A binder for this site must cover exposed aromatic and aliphatic side chains on the target's strands while also satisfying charges and backbone groups in the surrounding loops. The target is a ricin B lectin domain-containing protein from an unclassified Faecalibacterium, possibly just one domain of it. Nothing here is measured: every structure and every outcome is a computed prediction.

Target sequence: MFTHYSLDTLLGHSLTAIGRAADLVWWIFDVDGAEYSLHTQCTFRVLHDGEAVLSRSDIYCIRDDKPLGRDNSWFDYDVAELAPLLPAKVVSIECSEMNDLTICTENGLLIEIWAAESPEHEQWRFFRHIPKSDDPHLVAYGNYLDCE

Starting minibinder, 71 residues: MLKEKIKKLKEKVKEDFDPEDYDEAAQEIVEDYQGDDLFDDFEESIEDLPKSQRYILLVVFQVAKRIVENR

Modelled complex:
């Protein structure tokens, strides 16, 4: 019985949006009209055709003299530069034994997410966006993967 | 008033709540934020919501806490 979501659900469907709230990064996918979300709080890198185009550290590279806000980091600039490549069809997604994620899109994006934070901290979470749901989320820690 | 903002957020999340709204909602909380104990009361105040809605509001409060800590 399938009471939890599998990452394979994303195969053949599109990454439609990337953004952040503070230093939480969200990745939105459309699966036949249903919205799925990947929320990451760990190290990541995005390559396009082999060149680095976005990384977690860009969040902390502030473009003005203010504390980190909604749109004042290099992450925000780089995401805006990536927007024309979205939607991007997912052609592969793999989760390693260490809960590292690798997502490839048809148009040449390679998304690498490393569960590199302290093992007891939530690294990433994958779930279907359903406003009134008790469905479990797939939640990754550094040393185990849980269906919460 | 933060209590009223939490009540409004609980109603908004029942209809739908996009990730793009997290920062705006968090900023409104930060404007009324007076310290540490509110987050504990907040978790109890949303226990009646489905898991999906509780998580979204916890994210908003996590974001608000980050904003305050970075000032």
């Amino acid at each position: 019985m399938f009471t939890h979501y599998s990452l394979d659900t994303l195969l053949g469907h599109s990454l439609t949006a990337i953004g952040r709230a503070a230093d939480l990064v969200w990745w939105i996918f459309d699966v036949d009209g249903a919205e799925y979300s990947l929320h990451t709080q760990c190290t990541f890198r995005v390559l396009h055709d082999g060149e680095a185009v976005l990384s977690r550290s860009d969040i902390y590279c502030i473009r003005d003299d203010k504390p980190l806000g909604r749109d004042n980091s290099w992450f925000d600039y780089d995401v805006a530069e990536l927007a024309p490549l979205l939607p991007a069809k997912v052609v592969s997604i793999e989760c390693s034994e260490m809960n590292d994620l690798t997502i490839c899109t048809e148009n040449g994006l390679l998304i690498e997410i490393w569960a590199a934070e302290s093992p007891e901290h939530e690294q990433w979470r994958f779930f279907r966006h359903i406003p009134k749901s008790d469905d479990p989320h797939l939640v990754a820690y550094g040393n185990y993967l849980d269906c919460e | 008033m933060l209590k009223e903002k939490i009540k409004k957020l609980k109603e908004k999340v029942k209809e739908d709540f996009d990730p793009e709204d997290y920062d705006e909602a968090a900023q409104e909380i930060v404007e009324d934020y007076q310290g540490d104990d509110l987050f504990d009361d907040f978790e109890e105040s949303i226990e009646d919501l489905p898991k999906s809605q509780r998580y979204i509001l916890l994210v908003v409060f996590q974001v608000a806490k980050r904003i305050v800590e970075n000032r």

Substitutions are always in the binder, and each round is built on and compared with the best design so far.

Problem 1. What does E20I/P50V, in helix 2 and the loop before helix 4, do?

Solution. It causes a large predicted loss. Originally, E20 rests on target W26 and P50 on target K132. The variant cannot be placed reliably on the target, so contacts cannot show which substitution is responsible.

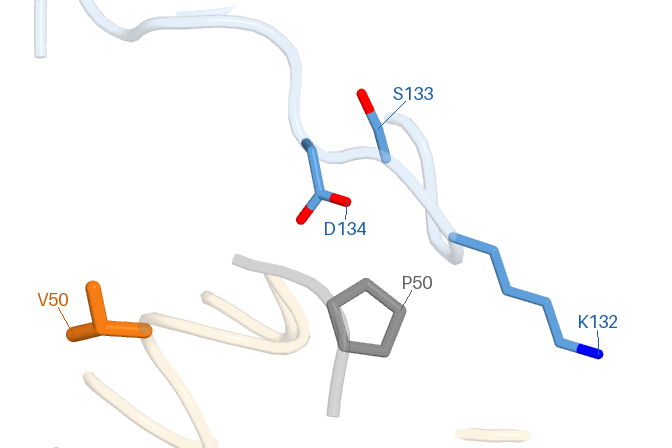
P50V is overlaid on the earlier pose near target K132, S133 and D134, with the old side chain gray, the new orange and target residues blue. These views use one predicted model apiece and draw its polar contacts as dashes; the text goes by what most predictions agree on, which may be fewer bonds.

Problem 2. How does D16S/Y22M/Q53Y, spanning a loop and helices 2 and 4, fare?

Solution. It is predicted to be very damaging. The replaced residues supply hydrogen bonds to target H129 (from D16) and the target P131 backbone (from Q53), plus a ring against target A21, W26 and H39 (from Y22). No dependable complex emerges to separate their effects.

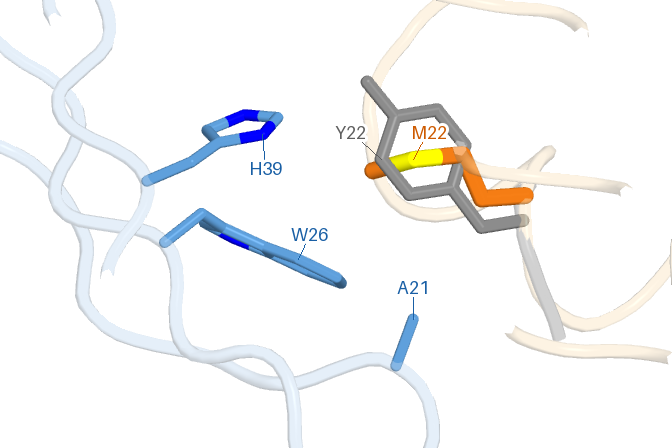
Y22M is shown with target A21, W26 and H39.

Problem 3. What follows from P19H/Q27E/P50S, in helix 2 and a loop?

Solution. Predicted affinity increases, and all three are kept. H19 extends proline's contact with target W26 to I28, previously unengaged position 27 forms a salt bridge with target R70, and S50 adds a hydrogen bond to the target P131 backbone. Together these seem to outweigh hydrogen bonds lost elsewhere.

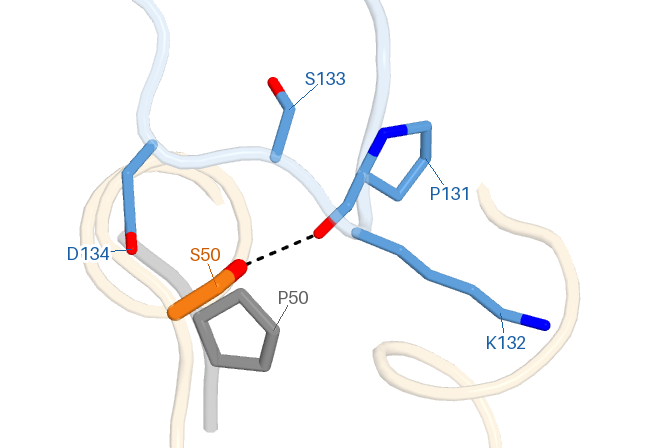
P50S is shown beside target P131 through D134.

Problem 4. What is the effect of S52H, early in helix 4?

Solution. It is predicted to be advantageous and is carried forward. Serine's side-chain hydrogen bonds to the target backbone go, but the main-chain bond to target S133 stays. Histidine lies against target F127, H129, I130 and P131 and hydrogen-bonds to H129, suggesting that a polar ring fills this space better.

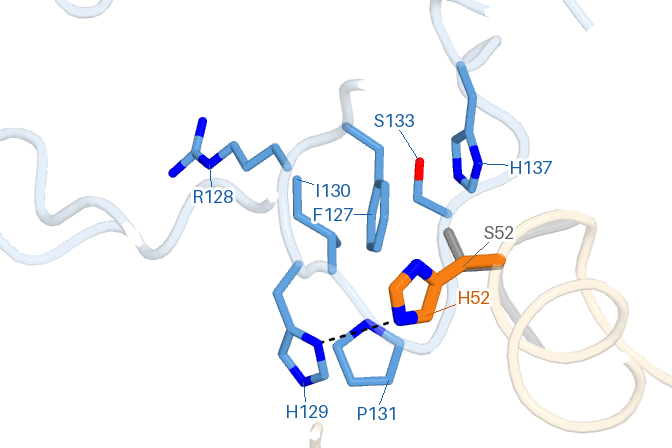
S52H is shown among target F127, H129, I130, P131 and S133.

Problem 5. How does D18E/V59E/R66K, in a loop and helix 4, compare?

Solution. It is a far poorer predicted binder, with no trustworthy placement. Beforehand, D18 has no steady partner, V59 grazes target L24 and H39, and R66 pairs with target D23. Burying a charge beside leucine may be costly, though V59E is not tested alone.

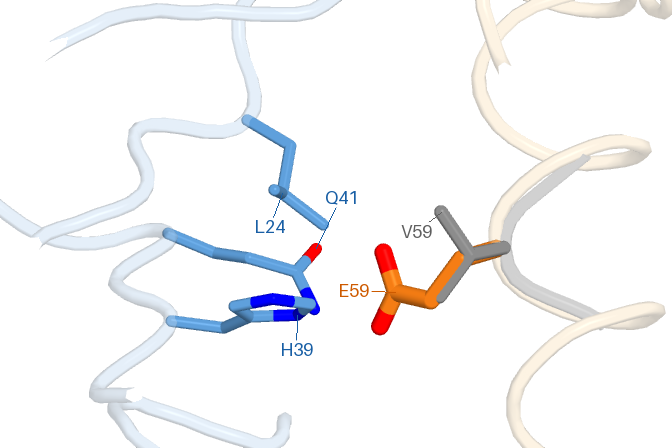
V59E is overlaid on the earlier pose near target L24, H39 and Q41.

Problem 6. What about V59M/R66K, both in helix 4?

Solution. Predicted affinity decreases. M59 presses on target L24 and K66 retains the salt bridge to target D23, but position 66 leaves target A22 and binder Y22 leaves target W26. The longer methionine may shift the fit.

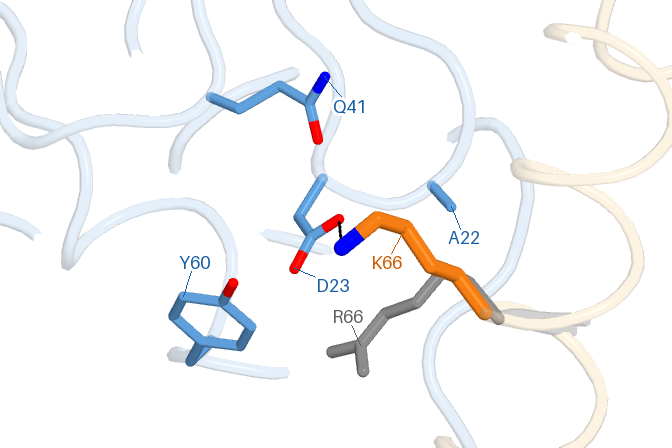
R66K is shown with target A22, D23, Q41 and Y60.

Problem 7. What does D16S/Y55W, in a loop and helix 4, bring?

Solution. It is predicted to be tolerated, without gain, and is not adopted. W55 preserves tyrosine's contacts with target H39, R125, F127 and H137 and adds E122, while S16 gives up a hydrogen bond to target H129. The effects may cancel, or both may be small.

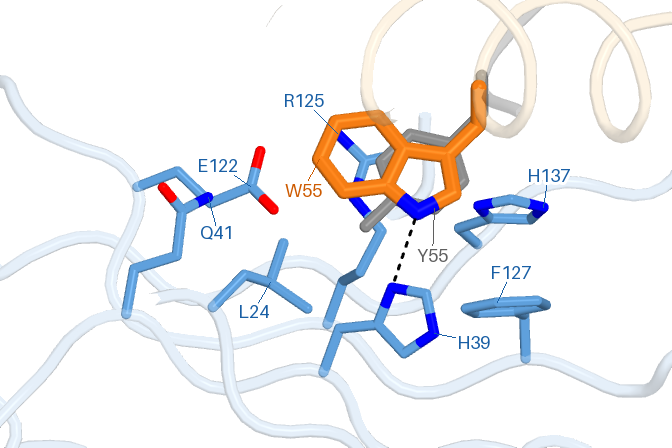
Y55W is shown with target H39, E122, R125, F127 and H137.

Problem 8. How does helix 4 respond to I56Q/V63S?

Solution. The result is a predicted gain, and both substitutions stay. S63 still sits against target A21 and now hydrogen-bonds to its backbone, which valine's side chain cannot do. Q56 only brushes target H129, where isoleucine had no steady contact. Bonds also appear from binder H19 to target W26 and binder R66 to target Q41, so the credit cannot be assigned.

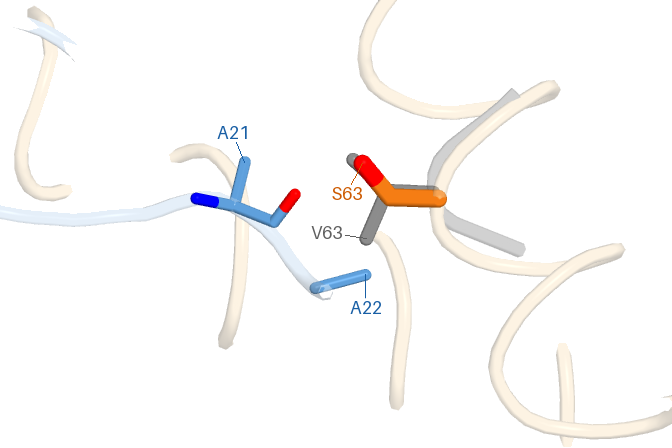
V63S is shown beside target A21 and A22.

Problem 9. What happens with F17N/Q56Y, in a loop and helix 4?

Solution. Predicted affinity decreases sharply. Position 17 skims target H129 before and after, and Y56 finds no steady partner, so local contacts explain little. Binder S63 loses target A21 and binder R66 loses target Q41, suggesting an indirect disturbance.

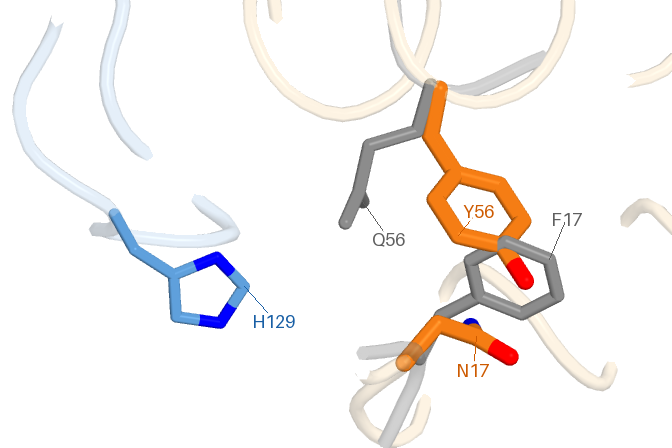
F17N and Q56Y are shown with target H129.

Problem 10. How does H19I/D23Y/R66L, in helices 2 and 4, fare?

Solution. It is expected to hurt greatly. All three positions still touch the target, but their hydrogen bonds to target W26, A22 and Q41 vanish. So do the salt bridges from binder R66 to target D23 and binder E27 to target R70. Packing apparently does not make up for this combined loss.

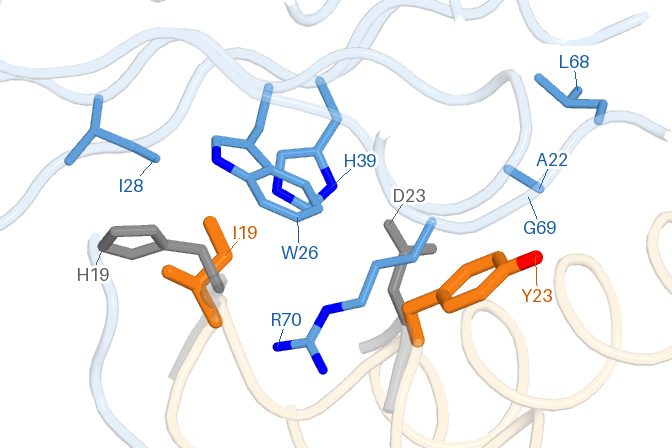
D23Y and H19I are shown with target A22, W26, I28, G69 and R70.

Problem 11. What does the charge reversal E24K do in helix 2?

Solution. Predicted affinity is about unchanged, and E24 stays. Lysine lies against target R70, which glutamate only grazes; their like charges may offset the added contact.

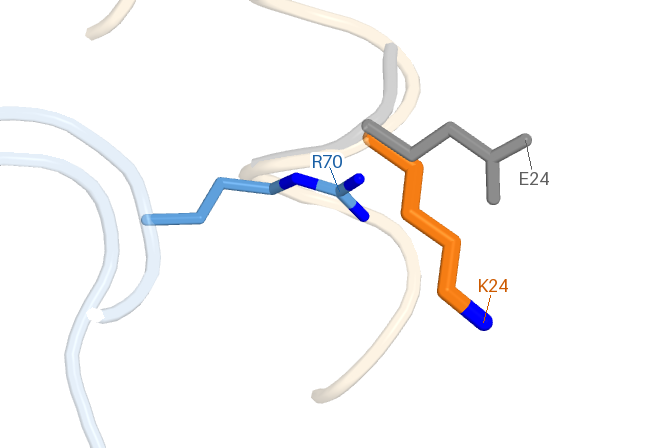
E24K is shown beside target R70.

Problem 12. What results from Y22H/H52S, in helices 2 and 4?

Solution. There is a large predicted loss. H22 loses tyrosine's contact with target H39 and scarcely reaches target A21. S52 bonds to the target backbone but no longer covers target F127, H129 and P131. The reversal of round 4 probably contributes, and Y22H may add to it.

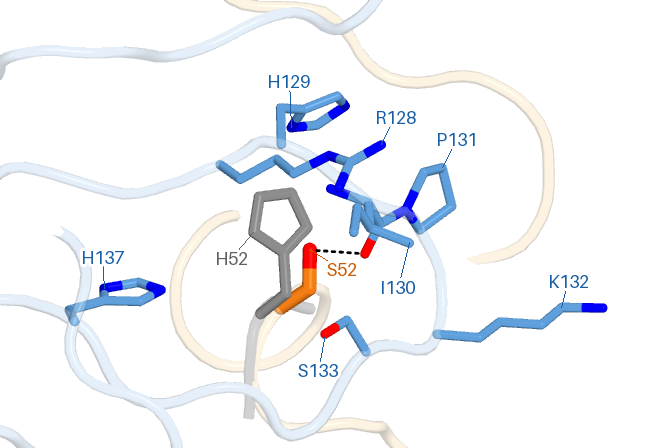
H52S is shown with target R128 through S133 and H137.

Problem 13. How does Q53L/Y55M/Q56R, all in helix 4, compare?

Solution. It is a much poorer predicted binder, and its position on the target is uncertain. The variant removes Q53's hydrogen bond to target P131 and the Y55 ring from target H39, R125, F127 and H137, and adds a charge near target H129. Any of these could matter.

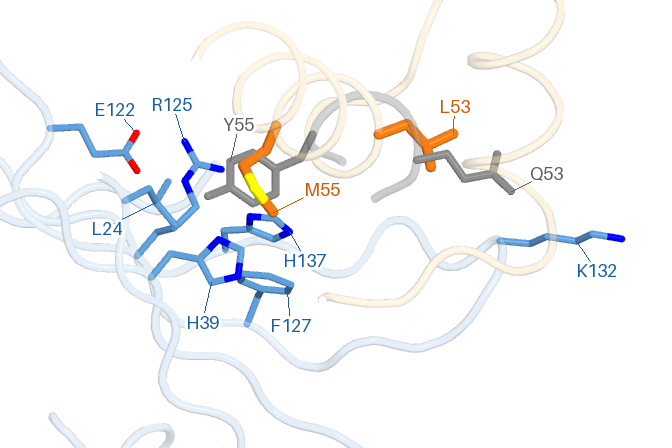
Y55M and Q53L are shown with target H39, R125, F127, K132 and H137.

Problem 14. What does R66L, late in helix 4, do alone?

Solution. It is predicted to be tolerated but is not kept. Leucine trades arginine's salt bridge to target D23 and hydrogen bond to target Q41 for packing against target A22 and D23, while binder Q62 takes up the Q41 bond. Round 10's loss therefore probably involves H19I, D23Y or both.

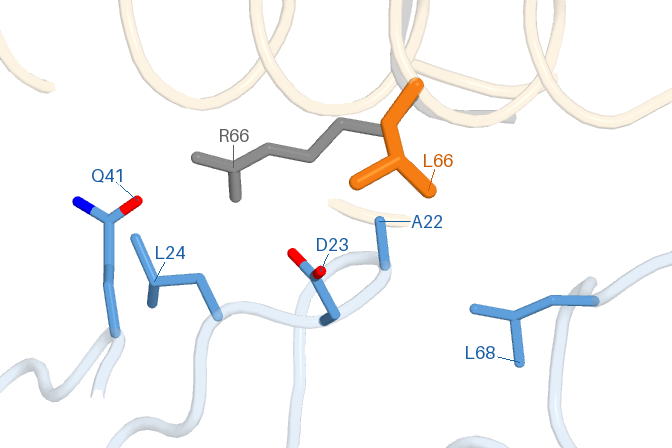
R66L is shown with target A22, D23 and Q41.

Problem 15. And R66K alone?

Solution. Predicted affinity holds level, and R66 remains. Lysine keeps the salt bridge to target D23 but not the bond to target Q41. Although the background has changed, this points toward the other substitutions as the trouble in rounds 5 and 6.

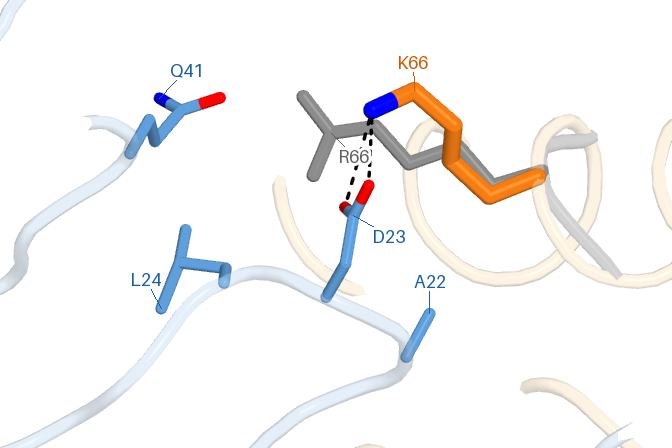
R66K is shown with target A22, D23, L24 and Q41.

Problem 16. What is the effect of V59N, midway along helix 4?

Solution. It is predicted to be severely damaging. Valine's contact with target L24 gives way to a hydrogen bond with target H39. That bond probably cannot repay the cost of stripping water from an amide and losing nonpolar packing.

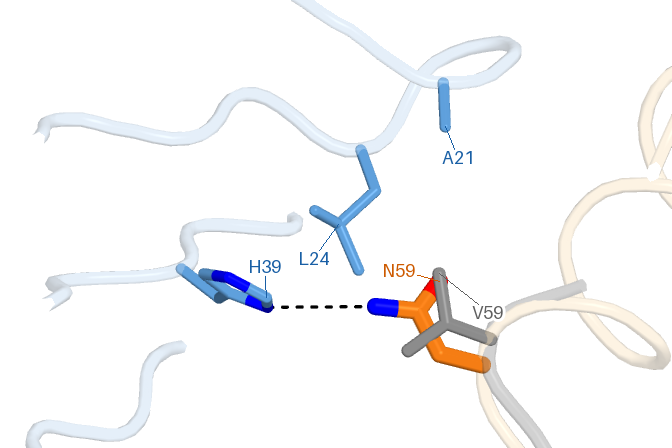
V59N is shown with target A21, L24 and H39.

Problem 17. What does D23Q/V30A do in helix 2?

Solution. It is expected to help, and both are retained. Like the aspartate, Q23 touches target A21 and R70 and bonds to the target A22 backbone, while position 30 has no steady contact either way. The contacts do not explain the gain; the stronger helix preference of both new residues might.

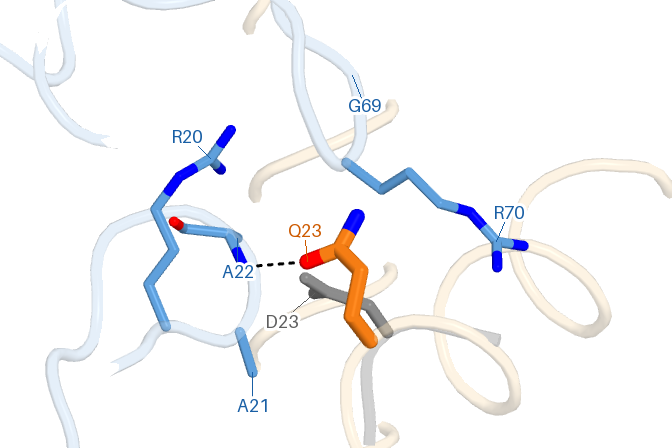
Binder D23Q is shown with target A21, A22 and R70.

Problem 18. How does K3E/D36E, in helix 1 and a loop, fare?

Solution. It is predicted to be neutral and is not adopted. Neither position makes steady contact with the target, before or after.

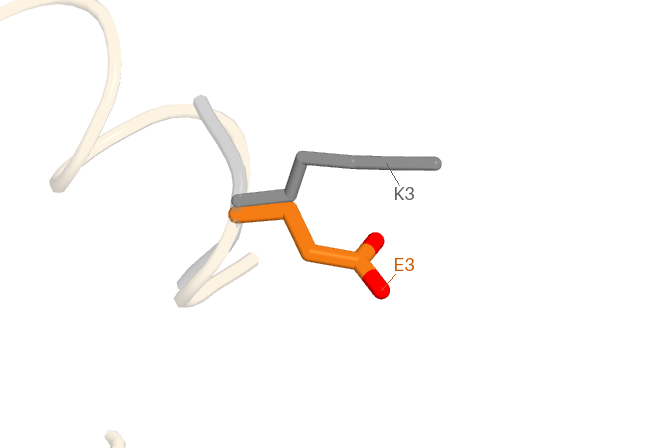
K3E is shown with no target residue near enough to draw.

The best design overall comes from round 17. It carries P19H/D23Q/Q27E/V30A/P50S/S52H/I56Q/V63S and is a far better predicted binder than the start, with a confidently modelled interface.

Final sequence: MLKEKIKKLKEKVKEDFDHEDYQEAAEEIAEDYQGDDLFDDFEESIEDLSKHQRYQLLVVFQSAKRIVENR

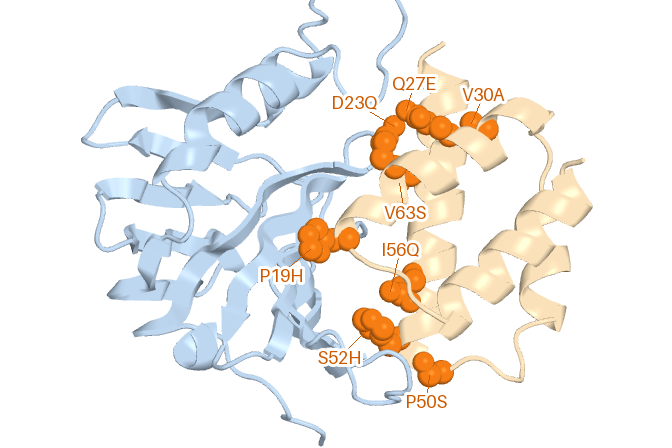
The final complex is shown with the target pale blue, the binder pale orange and side chains that differ from the start as orange spheres.

The predictions favor an interface carried by binder helices 2 and 4. The clearest preferences, from single substitutions, are histidine over serine at 52, against target F127 and H129 through P131, and a compact nonpolar valine at 59, against target L24. Combined substitutions suggest keeping large aromatics at 22 and 55, both beside target H39. They also support histidine at 19 over target W26 and I28, an acid at 27 for target R70, and polar side chains at 23, 50 and 63 that bond to the target backbone. Position 66 accepts arginine, lysine or leucine.

The predictions disfavor asparagine at binder position 59 and, less certainly, a charged or longer side chain there. They also argue against giving up several polar contacts at once, or changing binder F17 and Q56 together merely because they hardly touch the target.